Scientist: The target is ribose 5-phosphate isomerase B from unclassified Actinomycetota: MGSVNRLKIGIGSDHAGFCYKEEIKKWLAENGYDVKDYGVFDEKSLLDYKCVKDLAEGVSAKKMYRGIVICGTGVAVSIVANKVKWIRAAVCNDIYTAIKSRQHNDLNILALGSRVVGLGHALEIVQTWLNTGFEGGRHSQRNKYIASLED
The starting design is a 93-residue minibinder: SLKEYQQLEIMVNQVKDAAENGYEGEDDALKILLKALMSYDLSPEARKLVKEGQKLLKQNTKEAKKKIKVVMKKLAKEMKKEVKKEEKKEANQ

Modelled complex:
Amino acid sequence: MGSVNRLKIGIGSDHAGFCYKEEIKKWLAENGYDVKDYGVFDEKSLLDYKCVKDLAEGVSAKKMYRGIVICGTGVAVSIVANKVKWIRAAVCNDIYTAIKSRQHNDLNILALGSRVVGLGHALEIVQTWLNTGFEGGRHSQRNKYIASLED
Amino acid sequence: SLKEYQQLEIMVNQVKDAAENGYEGEDDALKILLKALMSYDLSPEARKLVKEGQKLLKQNTKEAKKKIKVVMKKLAKEMKKEVKKEEKKEANQ
């Protein structure tokens, strides 16, 4: 009954983010999103950020509407995601940053730190981030400059 | 209820954004949203926009896809009015 749009969300993590990824994936499904899990698929996986790169490519190619990536701090997964053209990823370990990342920067990949935020707060960040719109206007011009740095 | 209308406004804005950004699944998302909106008691203007969007989605031409984006922008504005109207109604109770 709560599922109305079935927008596709890619989700990925390293080993430190695995448990949070599983809980966020569950929350997304319960809230009507179509979730693609890029991995990792257990806590014992060696550190391999390929799944984050693949997720970011899916968002860049418009196959995913948005992406969510988790590691211990969110920093590494954000850096990896930003190596993919047209990605705007940032660490948002608080509600204010999550709101502004959407309103001002049209963030298309959210990065979270499982060792920084509690799970309840992380779920509220995800919900807020997905529900916050881009304001456009002068912010579009800034995003065009950022995109121009990618050739 | 106010909560339902707030959720509808959020979903309209998400699907509008998905369409504007060229998300591959936009047609499926549009179809589902517009069908769901028809089950609600919307203003005449909002209902007209929903029906127009459904018609354009069936046409599936480059021109129709351009027009859908305009329709969704207008619908997002109408849904904001619906939420404000519902807020006012609840405040008077």
């Amino acid at each position: 009954m709560g599922s109305v749009n079935r927008l596709k969300i890619g989700i990925g993590s390293d080993h430190a983010g695995f448990c949070y990824k599983e809980e966020i994936k569950k929350w997304l499904a319960e809230n009507g999103y179509d979730v693609k899990d890029y991995g990792v698929f257990d806590e014992k996986s060696l550190l391999d950020y390929k799944c984050v790169k693949d997720l970011a490519e899916g968002v860049s190619a418009k196959k995913m509407y948005r992406g969510i990536v988790i590691c211990g701090t969110g920093v590494a997964v954000s850096i990896v995601a930003n190596k993919v053209k047209w990605i705007r990823a940032a660490v948002c370990n608080d509600i204010y940053t999550a709101i502004k990342s959407r309103q001002h920067n049209d963030l298309n990949i959210l990065a979270l730190g499982s060792r920084v935020v509690g799970l309840g707060h992380a779920l509220e960040i995800v919900q807020t981030w997905l529900n916050t719109g881009f304001e456009g206007g002068r912010h579009s011009q800034r995003n065009k400059y950022i995109a121009s740095l990618e050739d | 209820s106010l909560k339902e209308y707030q959720q509808l406004e959020i979903m309209v804005n998400q699907v509008k954004d998905a369409a504007e950004n060229g998300y591959e699944g936009e047609d499926d998302a549009l179809k589902i949203l517009l069908k769901a909106l028809m089950s609600y008691d919307l203003s005449p203007e909002a209902r007209k926009l929903v029906k127009e969007g459904q018609k354009l989605l069936k046409q599936n031409t480059k021109e129709a896809k351009k027009k859908i984006k305009v329709v969704m922008k207008k619908l997002a504005k109408e849904m904001k009015k619906e939420v404000k109207k519902e807020e006012k109604k609840e405040a008077n109770q």
How does it sit?

Colleague: Every structure and outcome here is computed, and none has been checked by experiment. On the binder's first helix, Ile10 rests against target Asn131, and Gln14 hydrogen-bonds to target Asn5, Tyr33, Asn131 and the Leu130 backbone. Binder Asp17 forms a salt bridge with target Arg66. In the following loop, binder Tyr23 lies against target Leu7, Lys8, Met64 and Tyr65, while Ile32 on the second helix meets target Val4 and Arg6.

Scientist: The first mutant puts glutamine in place of Ala18, arginine in place of Glu24 and phenylalanine in place of Leu33. Ala18 touches target Tyr65, Glu24 meets target Lys62 and Lys63, and Leu33 has no lasting contact. What happens?

Colleague: Predicted binding is far weaker, with no reliable placement on the target. Glutamine may crowd Tyr65, or arginine may repel the lysines, but the effects cannot be separated.

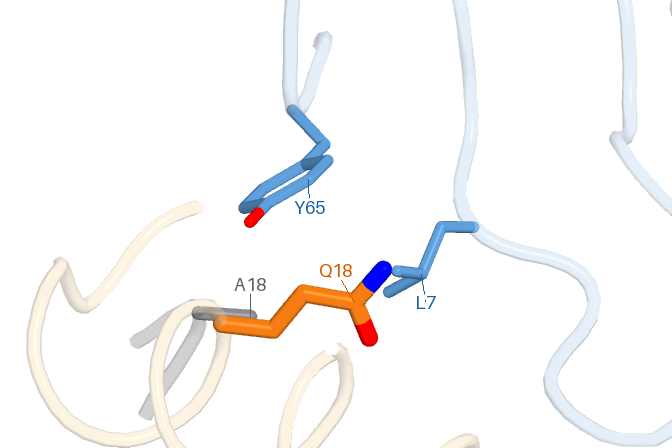
Glutamine in place of Ala18, overlaid on the earlier pose near target Leu7 and Tyr65, with the old side chain gray, the new orange and the target blue. These views use one predicted model apiece and draw its polar contacts as dashes; only those that persist from model to model count as bonds in the text.

Scientist: What about glycine in place of Ala29 and valine in place of Ile32? Ala29 grazes target Asn5 and Leu7, and Ile32 leans on target Val4 and Arg6.

Colleague: This ranks lower. Val32 keeps only Val4, Gly29 just brushes Arg6, and the binder loop's contacts shift. Shorter side chains probably loosen the fit, and glycine may destabilize the helix.

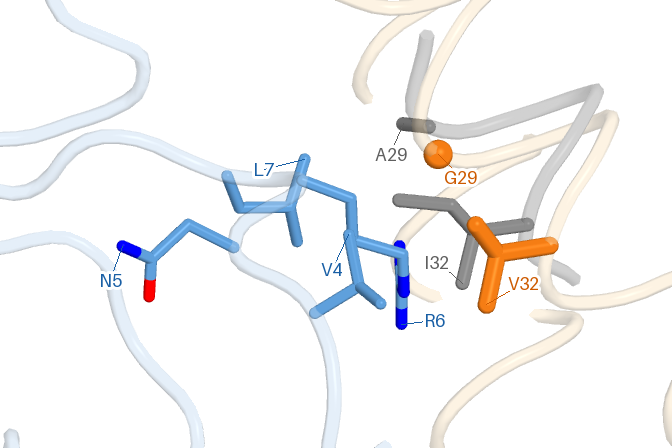
Valine in place of Ile32 and glycine in place of Ala29, with target Val4, Asn5, Arg6 and Leu7.

Scientist: And serine in place of Met11, aspartate in place of Gly22 and glutamate in place of Asp28? Met11 skims target Val4 and Asn5, Gly22 skims target Lys62, and Asp28 has no stable partner.

Colleague: Predicted affinity rises, and this becomes the baseline. Ser11 hydrogen-bonds through its backbone to Asn5, while the other two edits add no contacts. Binder Val15 and Ala29 now meet Asn5 and binder Ala36 meets Val4, though Gln14 loses its bond to target Asn131. The small serine may let the target's N-terminal segment settle against both helices.

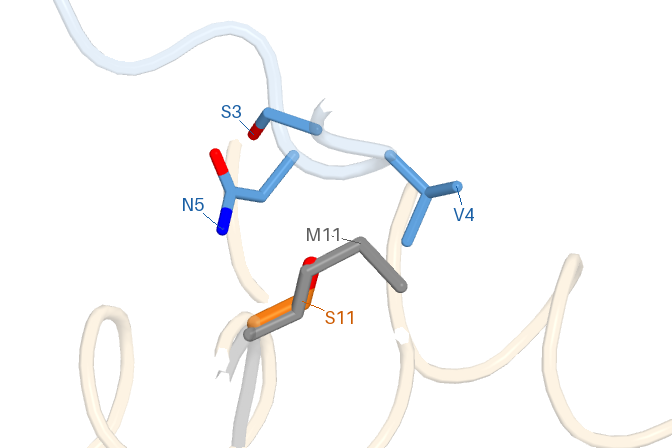
Serine in place of Met11, with target Ser3, Val4 and Asn5.

Scientist: Next come aspartate in place of Glu4, valine in place of Ala18 and valine in place of Ile32. Glu4 touches target Met1, Ala18 target Tyr65, and Ile32 now target Asn5 and Arg6.

Colleague: Predicted affinity falls sharply. Asp4 loses Met1, and Val32 makes only faint contact. Val18 reaches target Leu7 as well as Tyr65, but binder Asp17 loses its hydrogen bond to Tyr65. The branched side chain may displace that ring, while the two shortened ones lose reach.

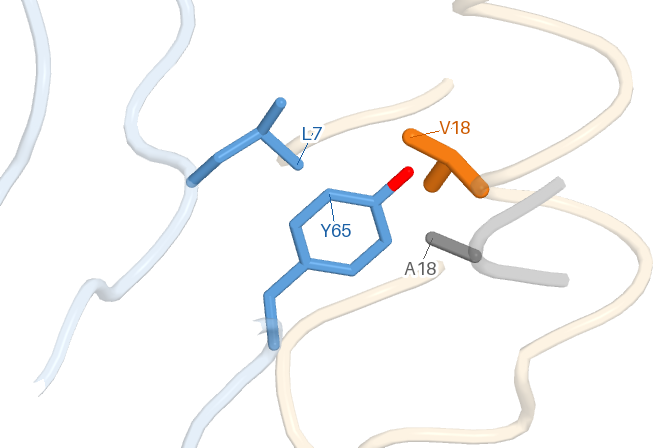
Valine in place of Ala18, with target Leu7 and Tyr65.

Scientist: How about threonine in place of Ala29 and tyrosine in place of Leu33? Ala29 sits against target Asn5, and Leu33 grazes target Val4 and Asn5.

Colleague: The pair is predicted to be very damaging, and no trustworthy bound arrangement emerges. Both residues grow, so they may fill space the target's N-terminal segment needs.

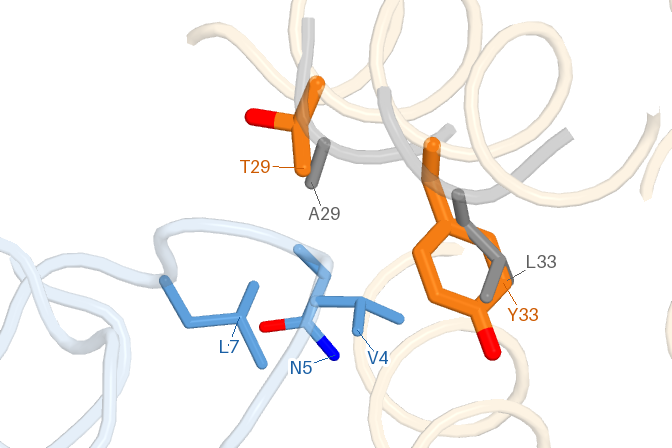
Threonine in place of Ala29 and tyrosine in place of Leu33, overlaid on the earlier pose with target Val4, Asn5 and Leu7.

Scientist: What of threonine in place of Val15 and glutamate in place of Lys31? Val15 rests on target Asn5, and Lys31 has no persistent contact.

Colleague: Predicted binding is stronger, so both edits join the baseline. Thr15 hydrogen-bonds to Asn5, and the backbone of binder Gln14 gains a bond to target Tyr65. Threonine keeps valine's shape but offers the asparagine amide a hydroxyl, a plausible reason for the gain. Glu31 finds no partner, although its charge could contribute.

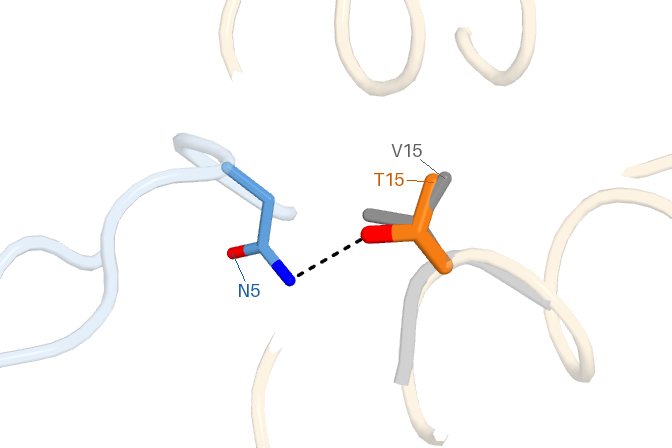
Threonine in place of Val15, with target Asn5.

Scientist: Then there is lysine in place of Gln6, valine in place of Ala46 and threonine in place of Val50. None of the originals steadily touches the target.

Colleague: These are predicted to be tolerated, ranking about level, and the baseline stays. The new residues make no lasting contacts either. The new bond from Gln14 to target Tyr65 disappears, as does a salt bridge from binder Glu24 to target Lys63, suggesting neither is essential.

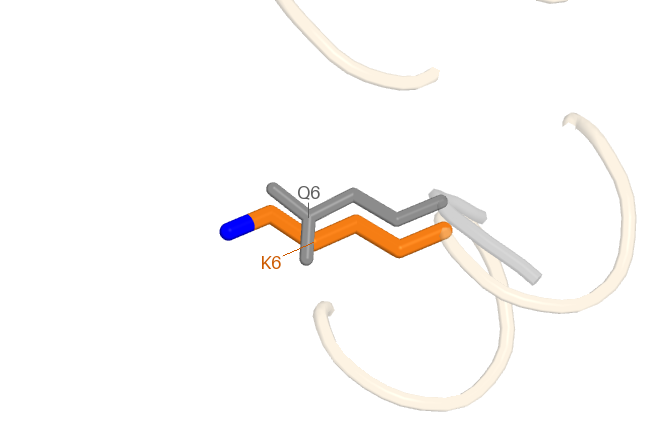
Lysine in place of Gln6, with no target residue near enough to draw.

Scientist: And alanine in place of Ile10, with isoleucine in place of both Asp22 and Ala36? Ile10 meets target Asn131, Asp22 brushes target Lys62, and Ala36 meets target Val4.

Colleague: That mutant ranks far lower and cannot be placed with confidence. Lost packing at Asn131 or crowding at Val4 could be responsible, as could removing an acid near a lysine.

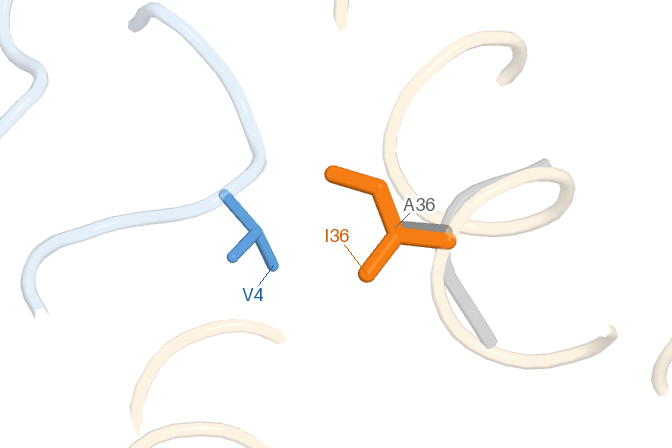
Isoleucine in place of Ala36, overlaid on the earlier pose with target Val4.

Scientist: What about lysine in place of Pro44 and threonine in place of Val50? Both sit on the third helix without stable target contacts.

Colleague: Predicted affinity is essentially unchanged, and the baseline is kept. Neither new residue engages the target, probably because this helix lies outside the interface.

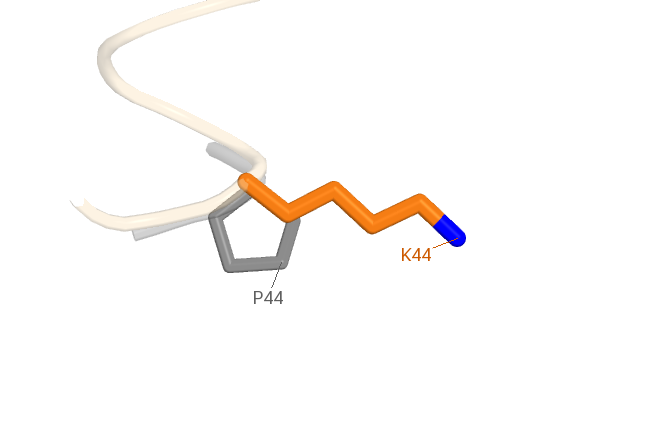
Lysine in place of Pro44, with no target residue near enough to draw.

Scientist: Next, tyrosine in place of Asp17 and lysine in place of Ile32. Asp17 bonds to target Tyr65 and Arg66 but lies near the like-charged target Asp106. Ile32 leans on target Asn5 and Arg6.

Colleague: The combination is computed to be unfavorable. Tyr17 contacts the same neighbors and hydrogen-bonds to Asp106, but gives up the Arg66 salt bridge and the Tyr65 hydrogen bond. Lys32 still touches Arg6, bringing positive charges together. Those costs may outweigh relieving the repulsion between acids.

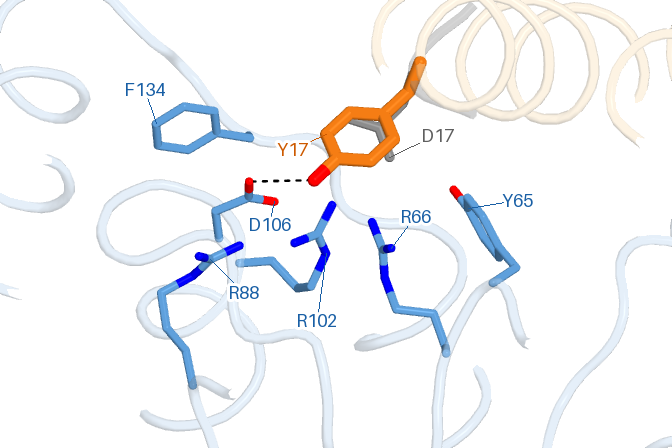
Tyrosine in place of Asp17, with target residues including Tyr65, Arg66 and Asp106.

Scientist: What happens with methionine in place of Leu8, glutamate in place of Tyr23 and lysine in place of Leu33? Leu8 touches target Met1, and Leu33 grazes target Val4 and Asn5. Tyr23 covers target Leu7, Lys8, Met64 and Tyr65 and bonds to the Lys8 backbone.

Colleague: Predicted binding is much weaker, leaving no dependable complex to inspect. Losing the ring is a likely cause, since glutamate is a poor match for a largely nonpolar patch, though the other edits may contribute.

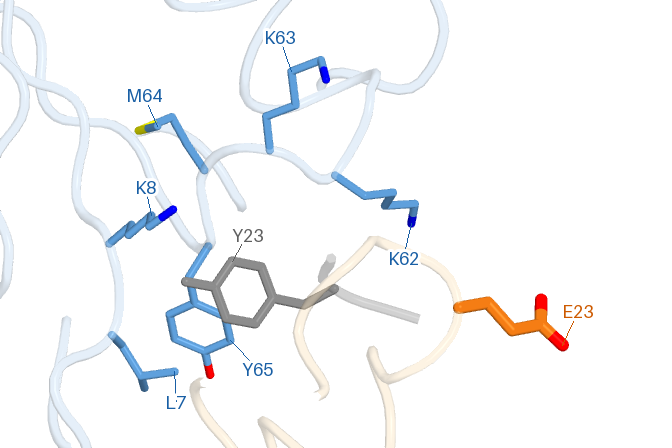
Glutamate in place of Tyr23, overlaid on the earlier pose with target Leu7, Lys8 and Lys62 through Tyr65.

Scientist: And asparagine in place of Ser11, serine in place of Ala36 and aspartate in place of Tyr40? Ser11 bonds to target Asn5 and the backbone of target Val4, Ala36 rests on Val4, and Tyr40 skims target Met1.

Colleague: Predicted affinity falls. Asn11 loses both hydrogen bonds and only brushes target Gly2 through Asn5, Ser36 hardly reaches Val4, and Asp40 has no stable contact. The hold on the N-terminal segment seems to slacken.

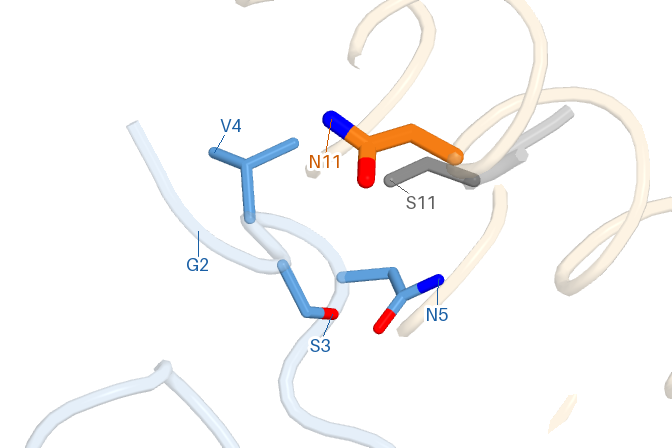
Asparagine in place of Ser11, with target Gly2, Ser3, Val4 and Asn5.

Scientist: How about valine in place of Thr15, glycine in place of Asp22 and lysine in place of Val70? Thr15 bonds to target Asn5, Asp22 grazes target Lys62, and Val70 has no lasting partner.

Colleague: It ranks lower than the baseline. Val15 touches Asn5 without a hydrogen bond, while contacts at the other two positions are unchanged. That again points to the threonine hydroxyl, without isolating it.

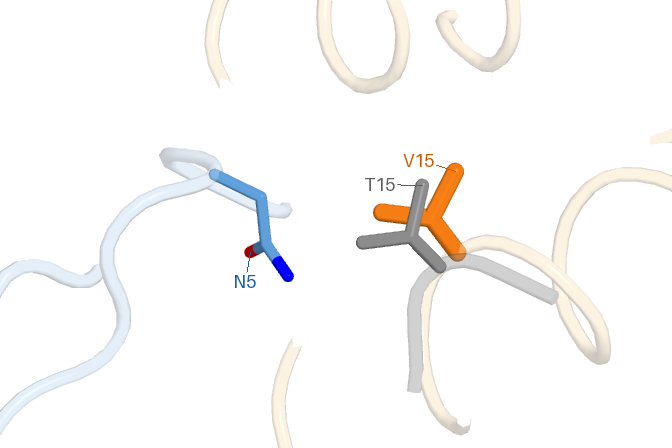
Valine in place of Thr15, with target Asn5.

Scientist: What of aspartate in place of Glu4 and arginine in place of Tyr23? Glu4 touches target Met1, and Tyr23 covers the patch around target Leu7 and Met64.

Colleague: This is computed to be highly unfavorable, with no credible docking position. Arginine lacks the aromatic ring and may be repelled by nearby target lysines. Both mutants that replace Tyr23 fare badly, but so do both that carry Asp4, so the cause remains uncertain.

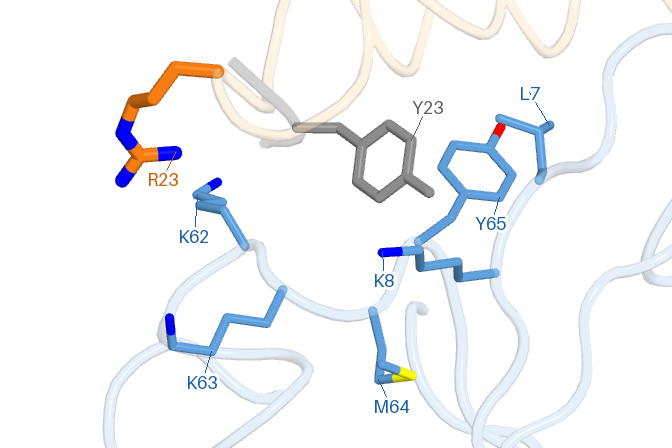
Arginine in place of Tyr23, overlaid on the earlier pose with target Leu7, Lys8 and Lys62 through Tyr65.

Scientist: And methionine in place of Ser11, valine in place of Thr15 and glycine in place of Asp22? Ser11 bonds to target Val4 and Asn5, Thr15 bonds to Asn5, and Asp22 skims target Lys62.

Colleague: Predicted binding is far weaker. Met11 lies against target Met1 and Val4, but binder Val15 and Ile32 lose Asn5, and binder Ala36 loses Val4. The earlier mutant with Val15 and Gly22 suffers less, which suggests that methionine's bulk pushes the N-terminal segment away from the helices.

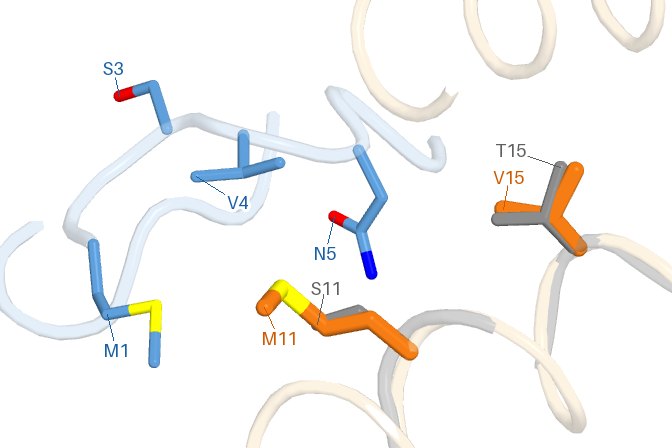
Methionine in place of Ser11 and valine in place of Thr15, with target Met1, Ser3, Val4 and Asn5.

Scientist: Which design comes out best overall?

Colleague: The baseline carrying Ser11, Thr15, Asp22, Glu28 and Glu31 ranks higher than the start and has a confidently predicted interface. Its sequence is: SLKEYQQLEISVNQTKDAAENDYEGEDEALEILLKALMSYDLSPEARKLVKEGQKLLKQNTKEAKKKIKVVMKKLAKEMKKEVKKEEKKEANQ

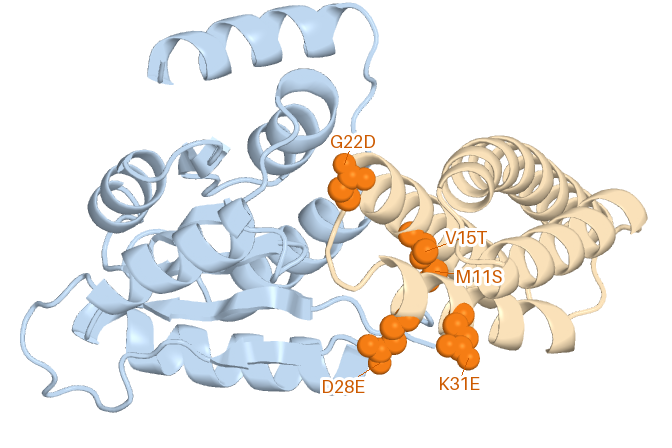
The final complex, with the target pale blue, the binder pale orange and side chains that differ from the start as orange spheres.

Scientist: So what does this target want from a binder?

Colleague: The predictions favor a binder that cradles target Val4 and Asn5 between its first two helices. That means small hydrogen-bonding residues at binder positions 11 and 15, alanines at 29 and 36, and the full reach of isoleucine at 32. Around target Tyr65, they favor keeping the binder's aromatic Tyr23, a small Ala18 and an acidic Asp17 facing target Arg66. Binder Gln14 supplies a network of hydrogen bonds, though no mutant tests it.

They disfavor extra bulk beside the N-terminal segment, a charged residue in place of Tyr23, and positive charge next to target Arg6, while the third-helix edits make little difference. Because every mutant combines edits, each preference at a single position remains an inference.